Target, a DUF6881 domain-containing protein from Xanthomonadaceae: MKYVKVKWIHDFLDEPIELYSELDDQLWEKRKIEIYADGRRDFASKAQSSGSAKLSICQLPPSAEISLDPQFIVLPLSAKSFEELWSAAVGRVAK

Starting binder, a nanobody: DVQLQASGGGSVQAGGSLRLSCVASQNISGAFSWGWYRQVPGSQRERVALILGDKPYYAGSVEGRFTISRDNAKNSIYLQMNNLKPEDSAVYYCRATYRGLYWGQGTQVTVSS

This is the structural model for those sequences.
Amino acid sequence: MKYVKVKWIHDFLDEPIELYSELDDQLWEKRKIEIYADGRRDFASKAQSSGSAKLSICQLPPSAEISLDPQFIVLPLSAKSFEELWSAAVGRVAK
Amino acid sequence: DVQLQASGGGSVQAGGSLRLSCVASQNISGAFSWGWYRQVPGSQRERVALILGDKPYYAGSVEGRFTISRDNAKNSIYLQMNNLKPEDSAVYYCRATYRGLYWGQGTQVTVSS
Repeated sequence: MKYVKVKWIHDFLDEPIELYSELDDQLWEKRKIEIYADGRRDFASKAQSSGSAKLSICQLPPSAEISLDPQFIVLPLSAKSFEELWSAAVGRVAK
Repeated sequence: DVQLQASGGGSVQAGGSLRLSCVASQNISGAFSWGWYRQVPGSQRERVALILGDKPYYAGSVEGRFTISRDNAKNSIYLQMNNLKPEDSAVYYCRATYRGLYWGQGTQVTVSS
């Protein structure tokens, strides 16, 4: 599994400012977390989702290609950090 | 290199509709972002709508009126612009991130009151 954090610099209303992806070795997205400026978190997996979040139906491009666009900043992400964010996001919705 | 060709601009009265098209010179279905920007003379280009993966995103000023869509078989994206307002008048540009950052030539949209 690979883990990618993308900060998204934009002026769109009410759209995610951070995107977190868990990817398989072929870069297919297995889990996703979307974080908004007000702290709201949405998530998606094959089994469950919240808000408008959904898994990508395309492979993610390599981080080097994403980074060519200045509206995106790709940052390192550990499996541990992803799992902590995931548990917090899923736990908040489940109450 | 990828070349992007935008078309479909024109003149329309307020409340009218236009559909913009952007055709890529090769298959860029793997692009991380592909979308529409616009520029009024004397201002910076602003993001209007883009597709990030398979999910569309819109500027607040166009949400509910504009629809972006993608047809990978035709190497194209579209911008359906409904209920057009004079403030939508601008040159509209297609932009994609695919092994590089590419801009299309602009297409003029003019909305008269």

The target site combines hydrophobic residues (Trp8, Leu60, Pro61, Ile66, Phe72) with acidic ones (Glu15, Glu34, Glu65, Asp69). The nanobody meets it with all three binding loops, CDR1 to CDR3, and some framework residues. Numbering runs sequentially along each chain, following no antibody scheme.

All structures and binding effects here are computed, not measured. Each candidate carries one swap in the binder and is compared with the working design, the best so far. A swap carries forward only if it improves the prediction.

In CDR2, binder Asp54 rests against target Ile57. Would you keep Asp54Lys or drop it?

Drop it; predicted binding suffers badly. The candidate has no reliable placement on the target, so its new contacts are unknown. A long, positive side chain may fit poorly where a short, acidic one sits.

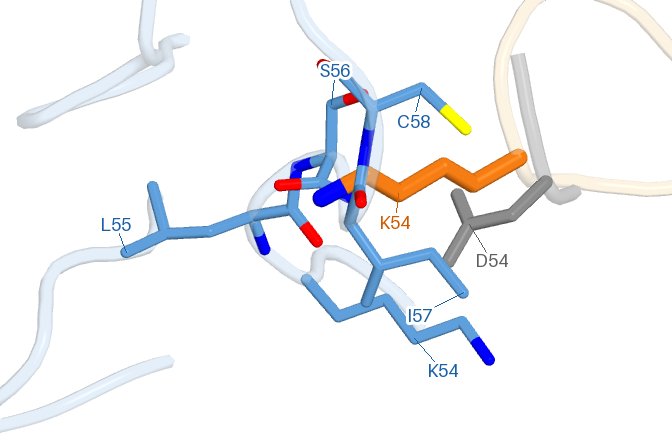
Asp54Lys is overlaid on the earlier pose beside target Lys54 through Cys58, with the old side chain gray, the new one orange and target residues blue. Dashes in these pictures mark polar contacts in a single prediction; the description keeps to bonds found in a majority of the models.

Binder Gly53, also in CDR2, has no consistent contact with the target. Is it true that Gly53Phe would impair recognition?

Not true; predicted recognition stays steady. The ring reaches target Leu60 and Pro61, but binder Ser33 and Leu50 lose their packing, and binder Lys55 shifts its salt bridge from target Glu34 to Glu15. Gains and losses may cancel.

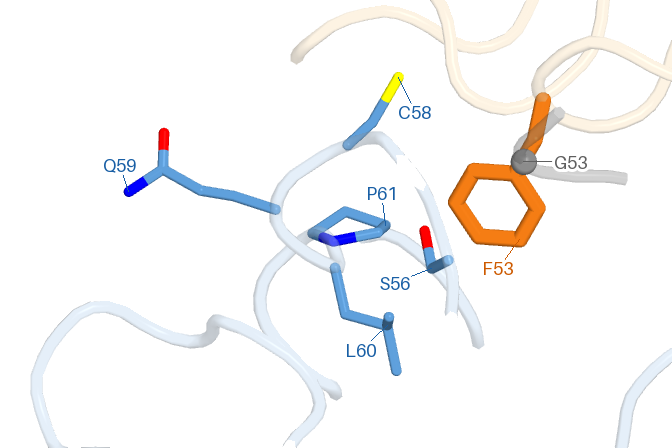
Gly53Phe is shown with target Cys58, Leu60 and Pro61.

Binder Leu50 in CDR2 lies against target Trp8. Does Leu50Gln undermine what the working design already does well?

No, it keeps pace in the prediction. Glutamine still meets Trp8 and adds a hydrogen bond to target Gln71, which perhaps only repays the cost of taking a polar group out of water.

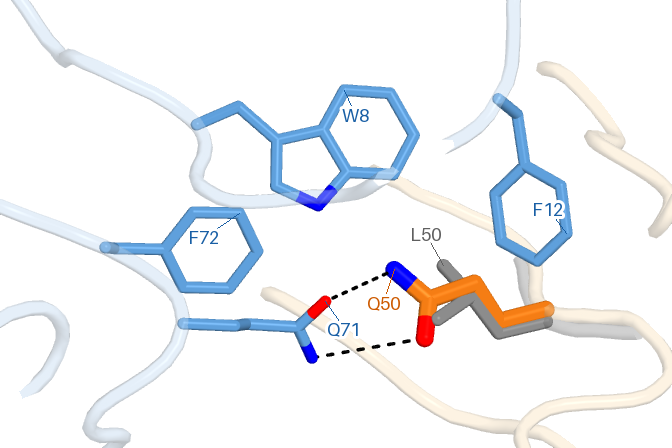
Leu50Gln is shown with target Trp8, Phe12, Gln71 and Phe72.

In CDR3, binder Thr97 touches target Asp69 and hydrogen-bonds to it. How does Thr97Leu alter the interaction?

The predicted interaction is enhanced, and Leu97 joins the working design. Leucine nestles among target Ile66, Leu68, Asp69 and Phe72, while binder Leu101 also reaches Asp69. Covering this largely hydrophobic patch appears to outweigh losing both the hydrogen bond and the salt bridge from binder Arg99 to target Glu65.

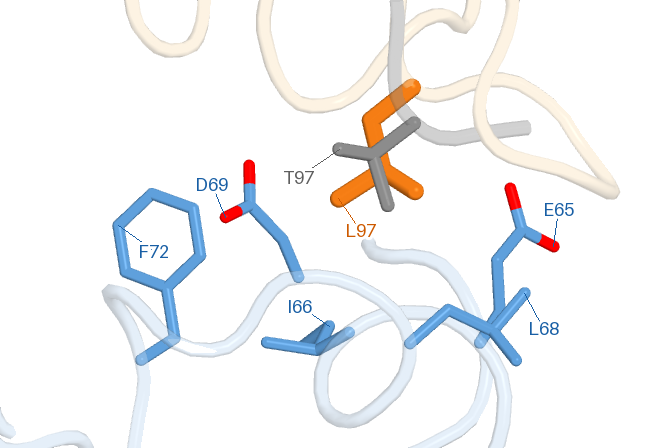
Thr97Leu is shown with target Ile66, Leu68, Asp69 and Phe72.

Binder Gly53 still lacks a steady partner on the target. Would you keep Gly53Met or drop it?

Keep it; predicted binding improves, so Met53 carries forward. Methionine meets target Leu60, and binder Asp54 gains a backbone hydrogen bond to target Lys54. Binder Arg47 trades target Ile9 and His10 for Trp8 and a salt bridge with Glu15. A flexible chain may fit more easily than the rigid phenylalanine, although the two are tried in different working designs.

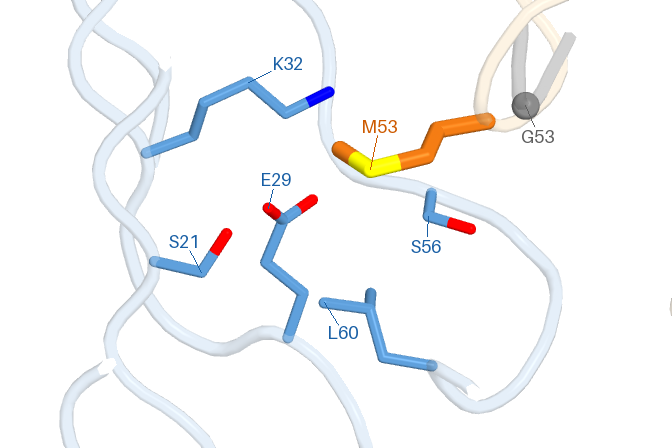
Gly53Met is shown with target residues including Ser56 and Leu60.

In CDR1, binder Phe32 sits against target Pro61, Ile66 and Phe72. Would Phe32Leu impair recognition?

Yes, predicted recognition is severely impaired. Leucine retains Pro61 and Ile66 but misses Phe72. Binder Tyr37 also loses its hydrogen bond to target Gln71, and binder Arg47 its salt bridge with target Glu15. A broad ring seems necessary to span this patch.

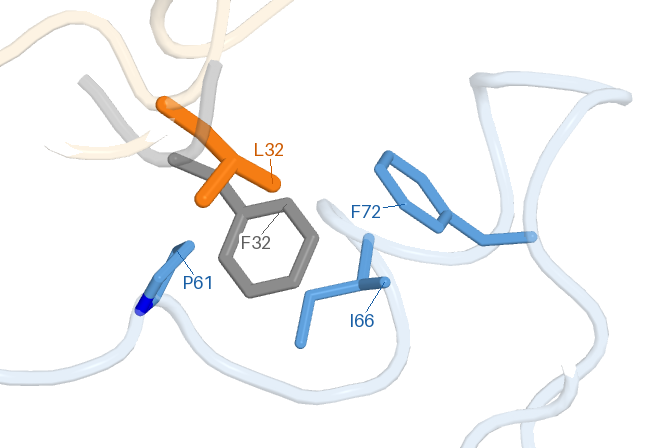
Phe32Leu is shown with target Pro61, Ile66 and Phe72.

Binder Leu52 in CDR2 contacts the rings of target Trp8 and Phe72. Does Leu52Tyr undermine the working design?

Yes, predicted binding falls sharply. Tyrosine keeps both contacts and adds target Leu19, but binder Asp54 loses its hydrogen bonds to target Ser56 and the backbone of Ile57 and Cys58. The larger side chain probably displaces the neighboring part of the loop.

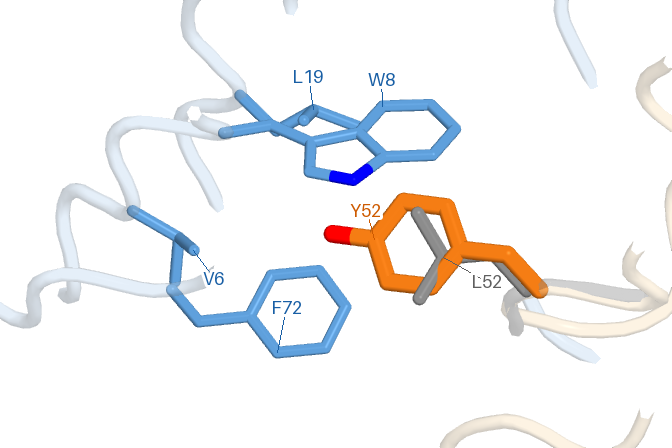
Leu52Tyr is shown with target Val6, Trp8, Leu19 and Phe72.

How does Leu52Gln, replacing that same leucine against target Trp8 and Phe72, alter the interaction?

The computed interaction is diminished. Glutamine only grazes target Trp8, Leu19 and Phe72, and binder Asp54 loses its backbone hydrogen bond to target Lys54. A polar amide is likely a poor match for this oily surface, suggesting that chemistry matters here as well as size.

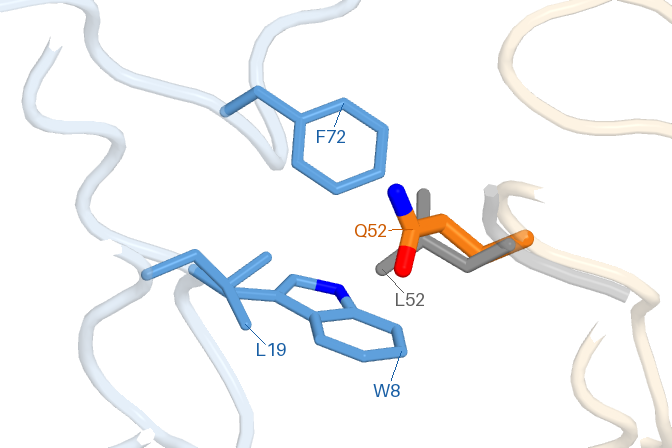
Leu52Gln is shown with target Trp8, Leu19 and Phe72.

Binder Gly30 in CDR1 just brushes target Cys58. Would you keep Gly30Asp or drop it?

Either way, predicted binding hardly shifts, so glycine stays. Aspartate makes fuller contact with Cys58 but finds no charged partner, which may be why it adds so little.

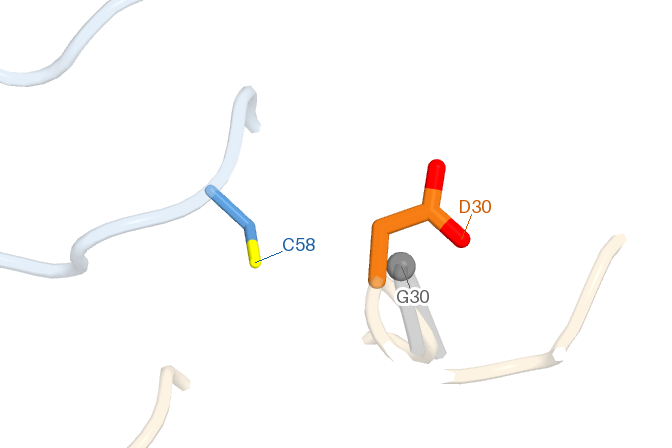
Gly30Asp is shown with target Cys58.

Binder Leu50 leans on target Trp8. Is it true that Leu50Ile would impair recognition?

Not true; modelled recognition holds level. Isoleucine also touches Trp8, and binder Asp54 picks up target Ser56. As with glutamine, preserving the tryptophan contact may be enough.

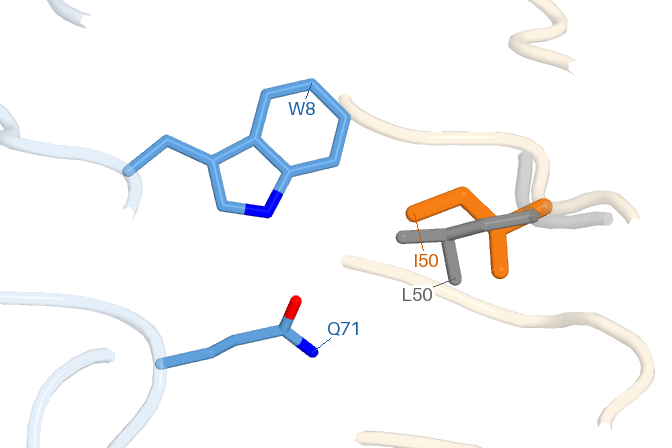
Leu50Ile is shown with target Trp8 and Gln71.

The ring of binder Phe32 spans target Pro61, Ile66 and Phe72. Does Phe32Ala undermine the working design?

Yes, the prediction is far worse, and no dependable bound arrangement emerges. Alanine's lone methyl group presumably leaves the patch uncovered, consistent with the poor showing of leucine here.

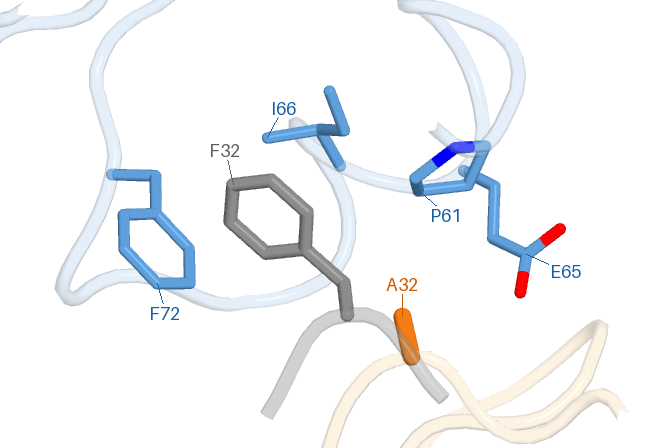
Phe32Ala is shown with target Pro61, Glu65, Ile66 and Phe72.

Phe32Tyr adds a hydroxyl to that same ring beside target Pro61, Ile66 and Phe72. What does this do to the interaction?

It strengthens the predicted interaction, and Tyr32 enters the working design. Tyrosine keeps those partners and extends to target Leu60. Binder Asp54 gains packing against target Ser56 but loses hydrogen bonds to target Lys54 and Cys58. No hydrogen bond from the new hydroxyl to the target appears, so the benefit may come from keeping the ring while reaching farther.

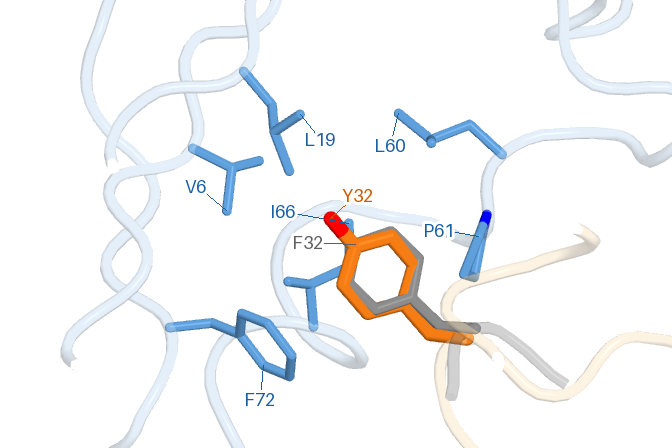
Phe32Tyr is shown with target Leu60, Pro61, Ile66 and Phe72.

In CDR2, binder Tyr58 makes a backbone hydrogen bond to target Glu15. Would you keep Tyr58Gly or drop it?

Keep it; predicted binding improves greatly, and Gly58 carries forward. The backbone bond survives, since it needs no side chain. Binder Arg47 gains contact with target His10, a salt bridge with Asp11 and a hydrogen bond to Gln71, while binder Glu63 no longer sits near the like-charged target Asp14. Removing the ring may let this region settle with its charges better matched.

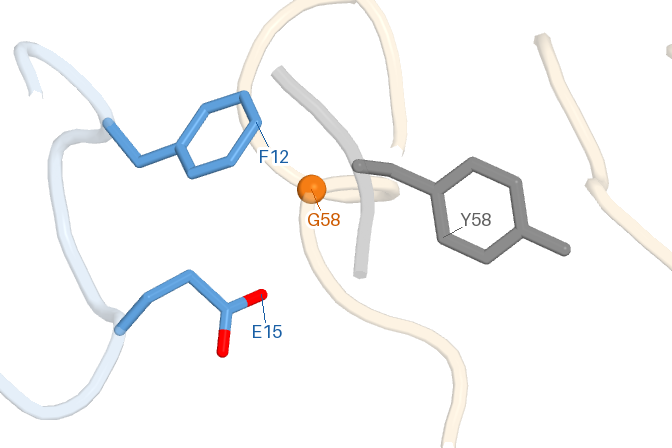
Tyr58Gly is shown with target Phe12 and Glu15.

Binder Arg95 in CDR3 forms a salt bridge with target Asp69. Would Arg95Gln impair recognition?

No, recognition is expected to stay about the same. Glutamine gives up the bridge and only skims target Asp69 and Gln71. The charge pair apparently contributes little overall, as often happens when water competes for both partners.

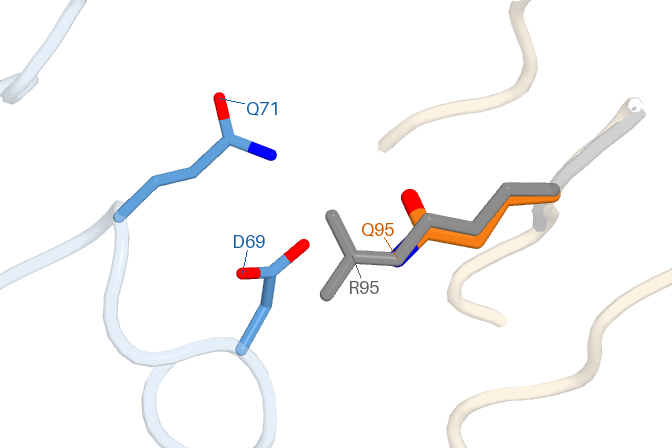
Arg95Gln is shown with target Asp69 and Gln71.

Binder Tyr57 in CDR2 lies against target Trp8, Glu15 and Pro16 and hydrogen-bonds to Glu34. Does Tyr57Phe undermine the working design?

No, predicted binding keeps pace. The ring holds the same packing partners, though the hydrogen bond goes, as does the contact between binder Met53 and target Ser56. The ring probably supplies most of this residue's contribution.

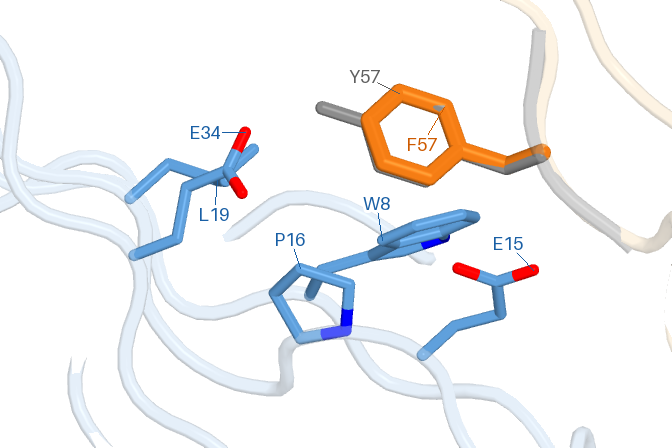
Tyr57Phe is shown with target Trp8, Glu15, Pro16 and Glu34.

Binder Gly30 now lightly touches target Pro61. How does Gly30Asn alter the interaction?

It leaves the predicted interaction essentially unaltered. Asparagine merely brushes target Cys58. Binder Met53 gains target Cys58 and Pro61, while binder Asp54 loses its hydrogen bond to target Ser56. Together with the aspartate result, this suggests that position 30 is peripheral.

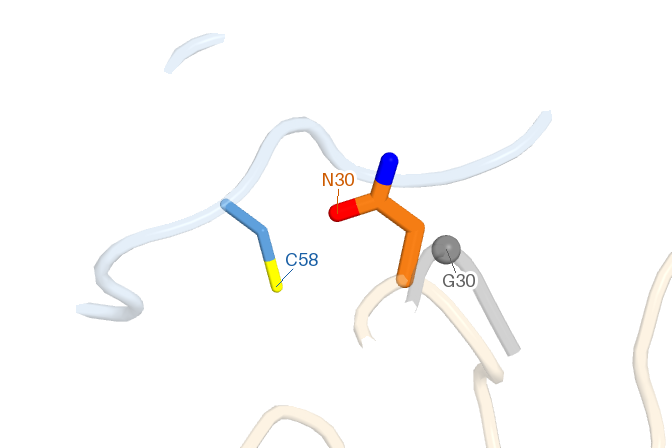
Gly30Asn is shown with target Cys58.

With Tyr32 and Gly58 in place, binder Leu52 still meets target Trp8 and Phe72. Would you keep Leu52Tyr in this setting or drop it?

Drop it; predicted binding again suffers heavily. Tyrosine adds target Leu19 as before, but binder Tyr32 loses target Leu60, and binder Arg47 exchanges target His10 and Asp11 for Glu15. In both settings, the extra bulk seems to disturb contacts elsewhere.

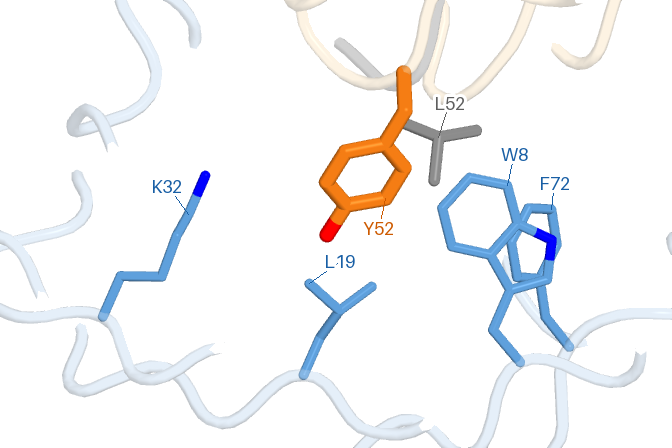
Leu52Tyr is shown with target Trp8, Leu19, Lys32 and Phe72.

Leu52Ile moves the branch point of the side chain facing target Trp8 and Phe72. Is it true that this would impair recognition?

Not true; computed recognition stays steady. Isoleucine retains both partners and adds target Leu19, while binder Leu97 loses target Leu68. Matching leucine in both size and hydrophobicity probably explains why it is tolerated where tyrosine and glutamine are not.

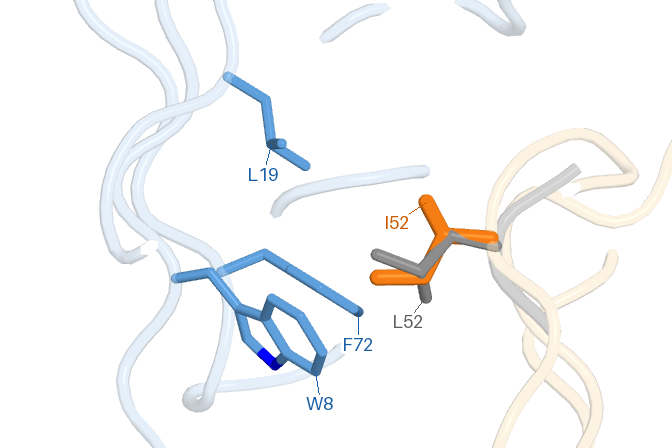
Leu52Ile is shown with target Trp8, Leu19 and Phe72.

Binder Leu50 remains against target Trp8. Does Leu50Ile undermine what the current working design does well?

No, it keeps level in the prediction. Isoleucine preserves the Trp8 contact and no others change, so this position seems indifferent to where the side chain branches.

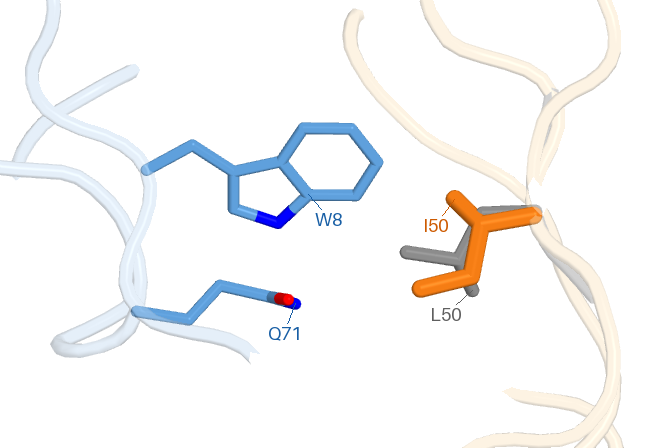
Leu50Ile is shown with target Trp8 and Gln71.

The best design overall combines Phe32Tyr, Gly53Met, Tyr58Gly and Thr97Leu. It is predicted to bind far better than the starting nanobody, and its interface is modelled with confidence.

Its sequence: DVQLQASGGGSVQAGGSLRLSCVASQNISGAYSWGWYRQVPGSQRERVALILMDKPYGAGSVEGRFTISRDNAKNSIYLQMNNLKPEDSAVYYCRALYRGLYWGQGTQVTVSS

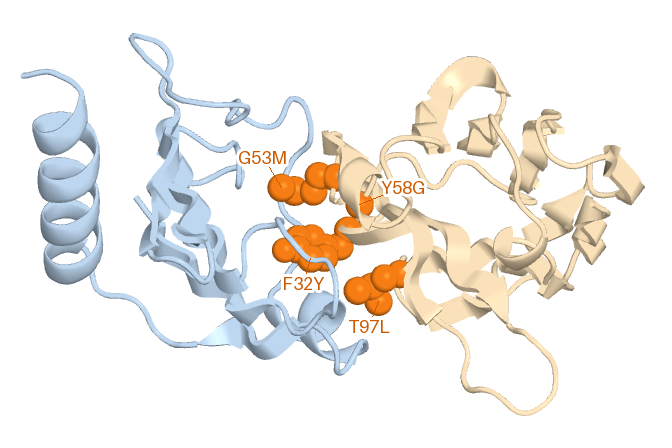
The whole final complex is shown with the target pale blue, the binder pale orange and the side chains that differ from the start as orange spheres.

Against this target, the predictions favor well-fitted hydrophobic contacts. Binder position 32 needs an aromatic ring, with tyrosine the best tried, to cover target Leu60, Pro61, Ile66 and Phe72. Position 52 calls for leucine or isoleucine against target Trp8 and Phe72. Leucine at 97 and methionine at 53 extend the packing, and glycine at 58 keeps its backbone bond while apparently helping framework Arg47 reach target Asp11 and Gln71. Aspartate is worth retaining at 54, where it hydrogen-bonds to target Ser56 and the backbone of Ile57.

The predictions leave more freedom at binder positions 30, 50 and 95, and accept either tyrosine or phenylalanine at 57. They argue against shrinking position 32, placing a bulky ring or a polar amide at 52, and putting lysine at 54. They also favor judging each swap across the whole interface, because a candidate can gain a contact at the changed residue and still fare much worse.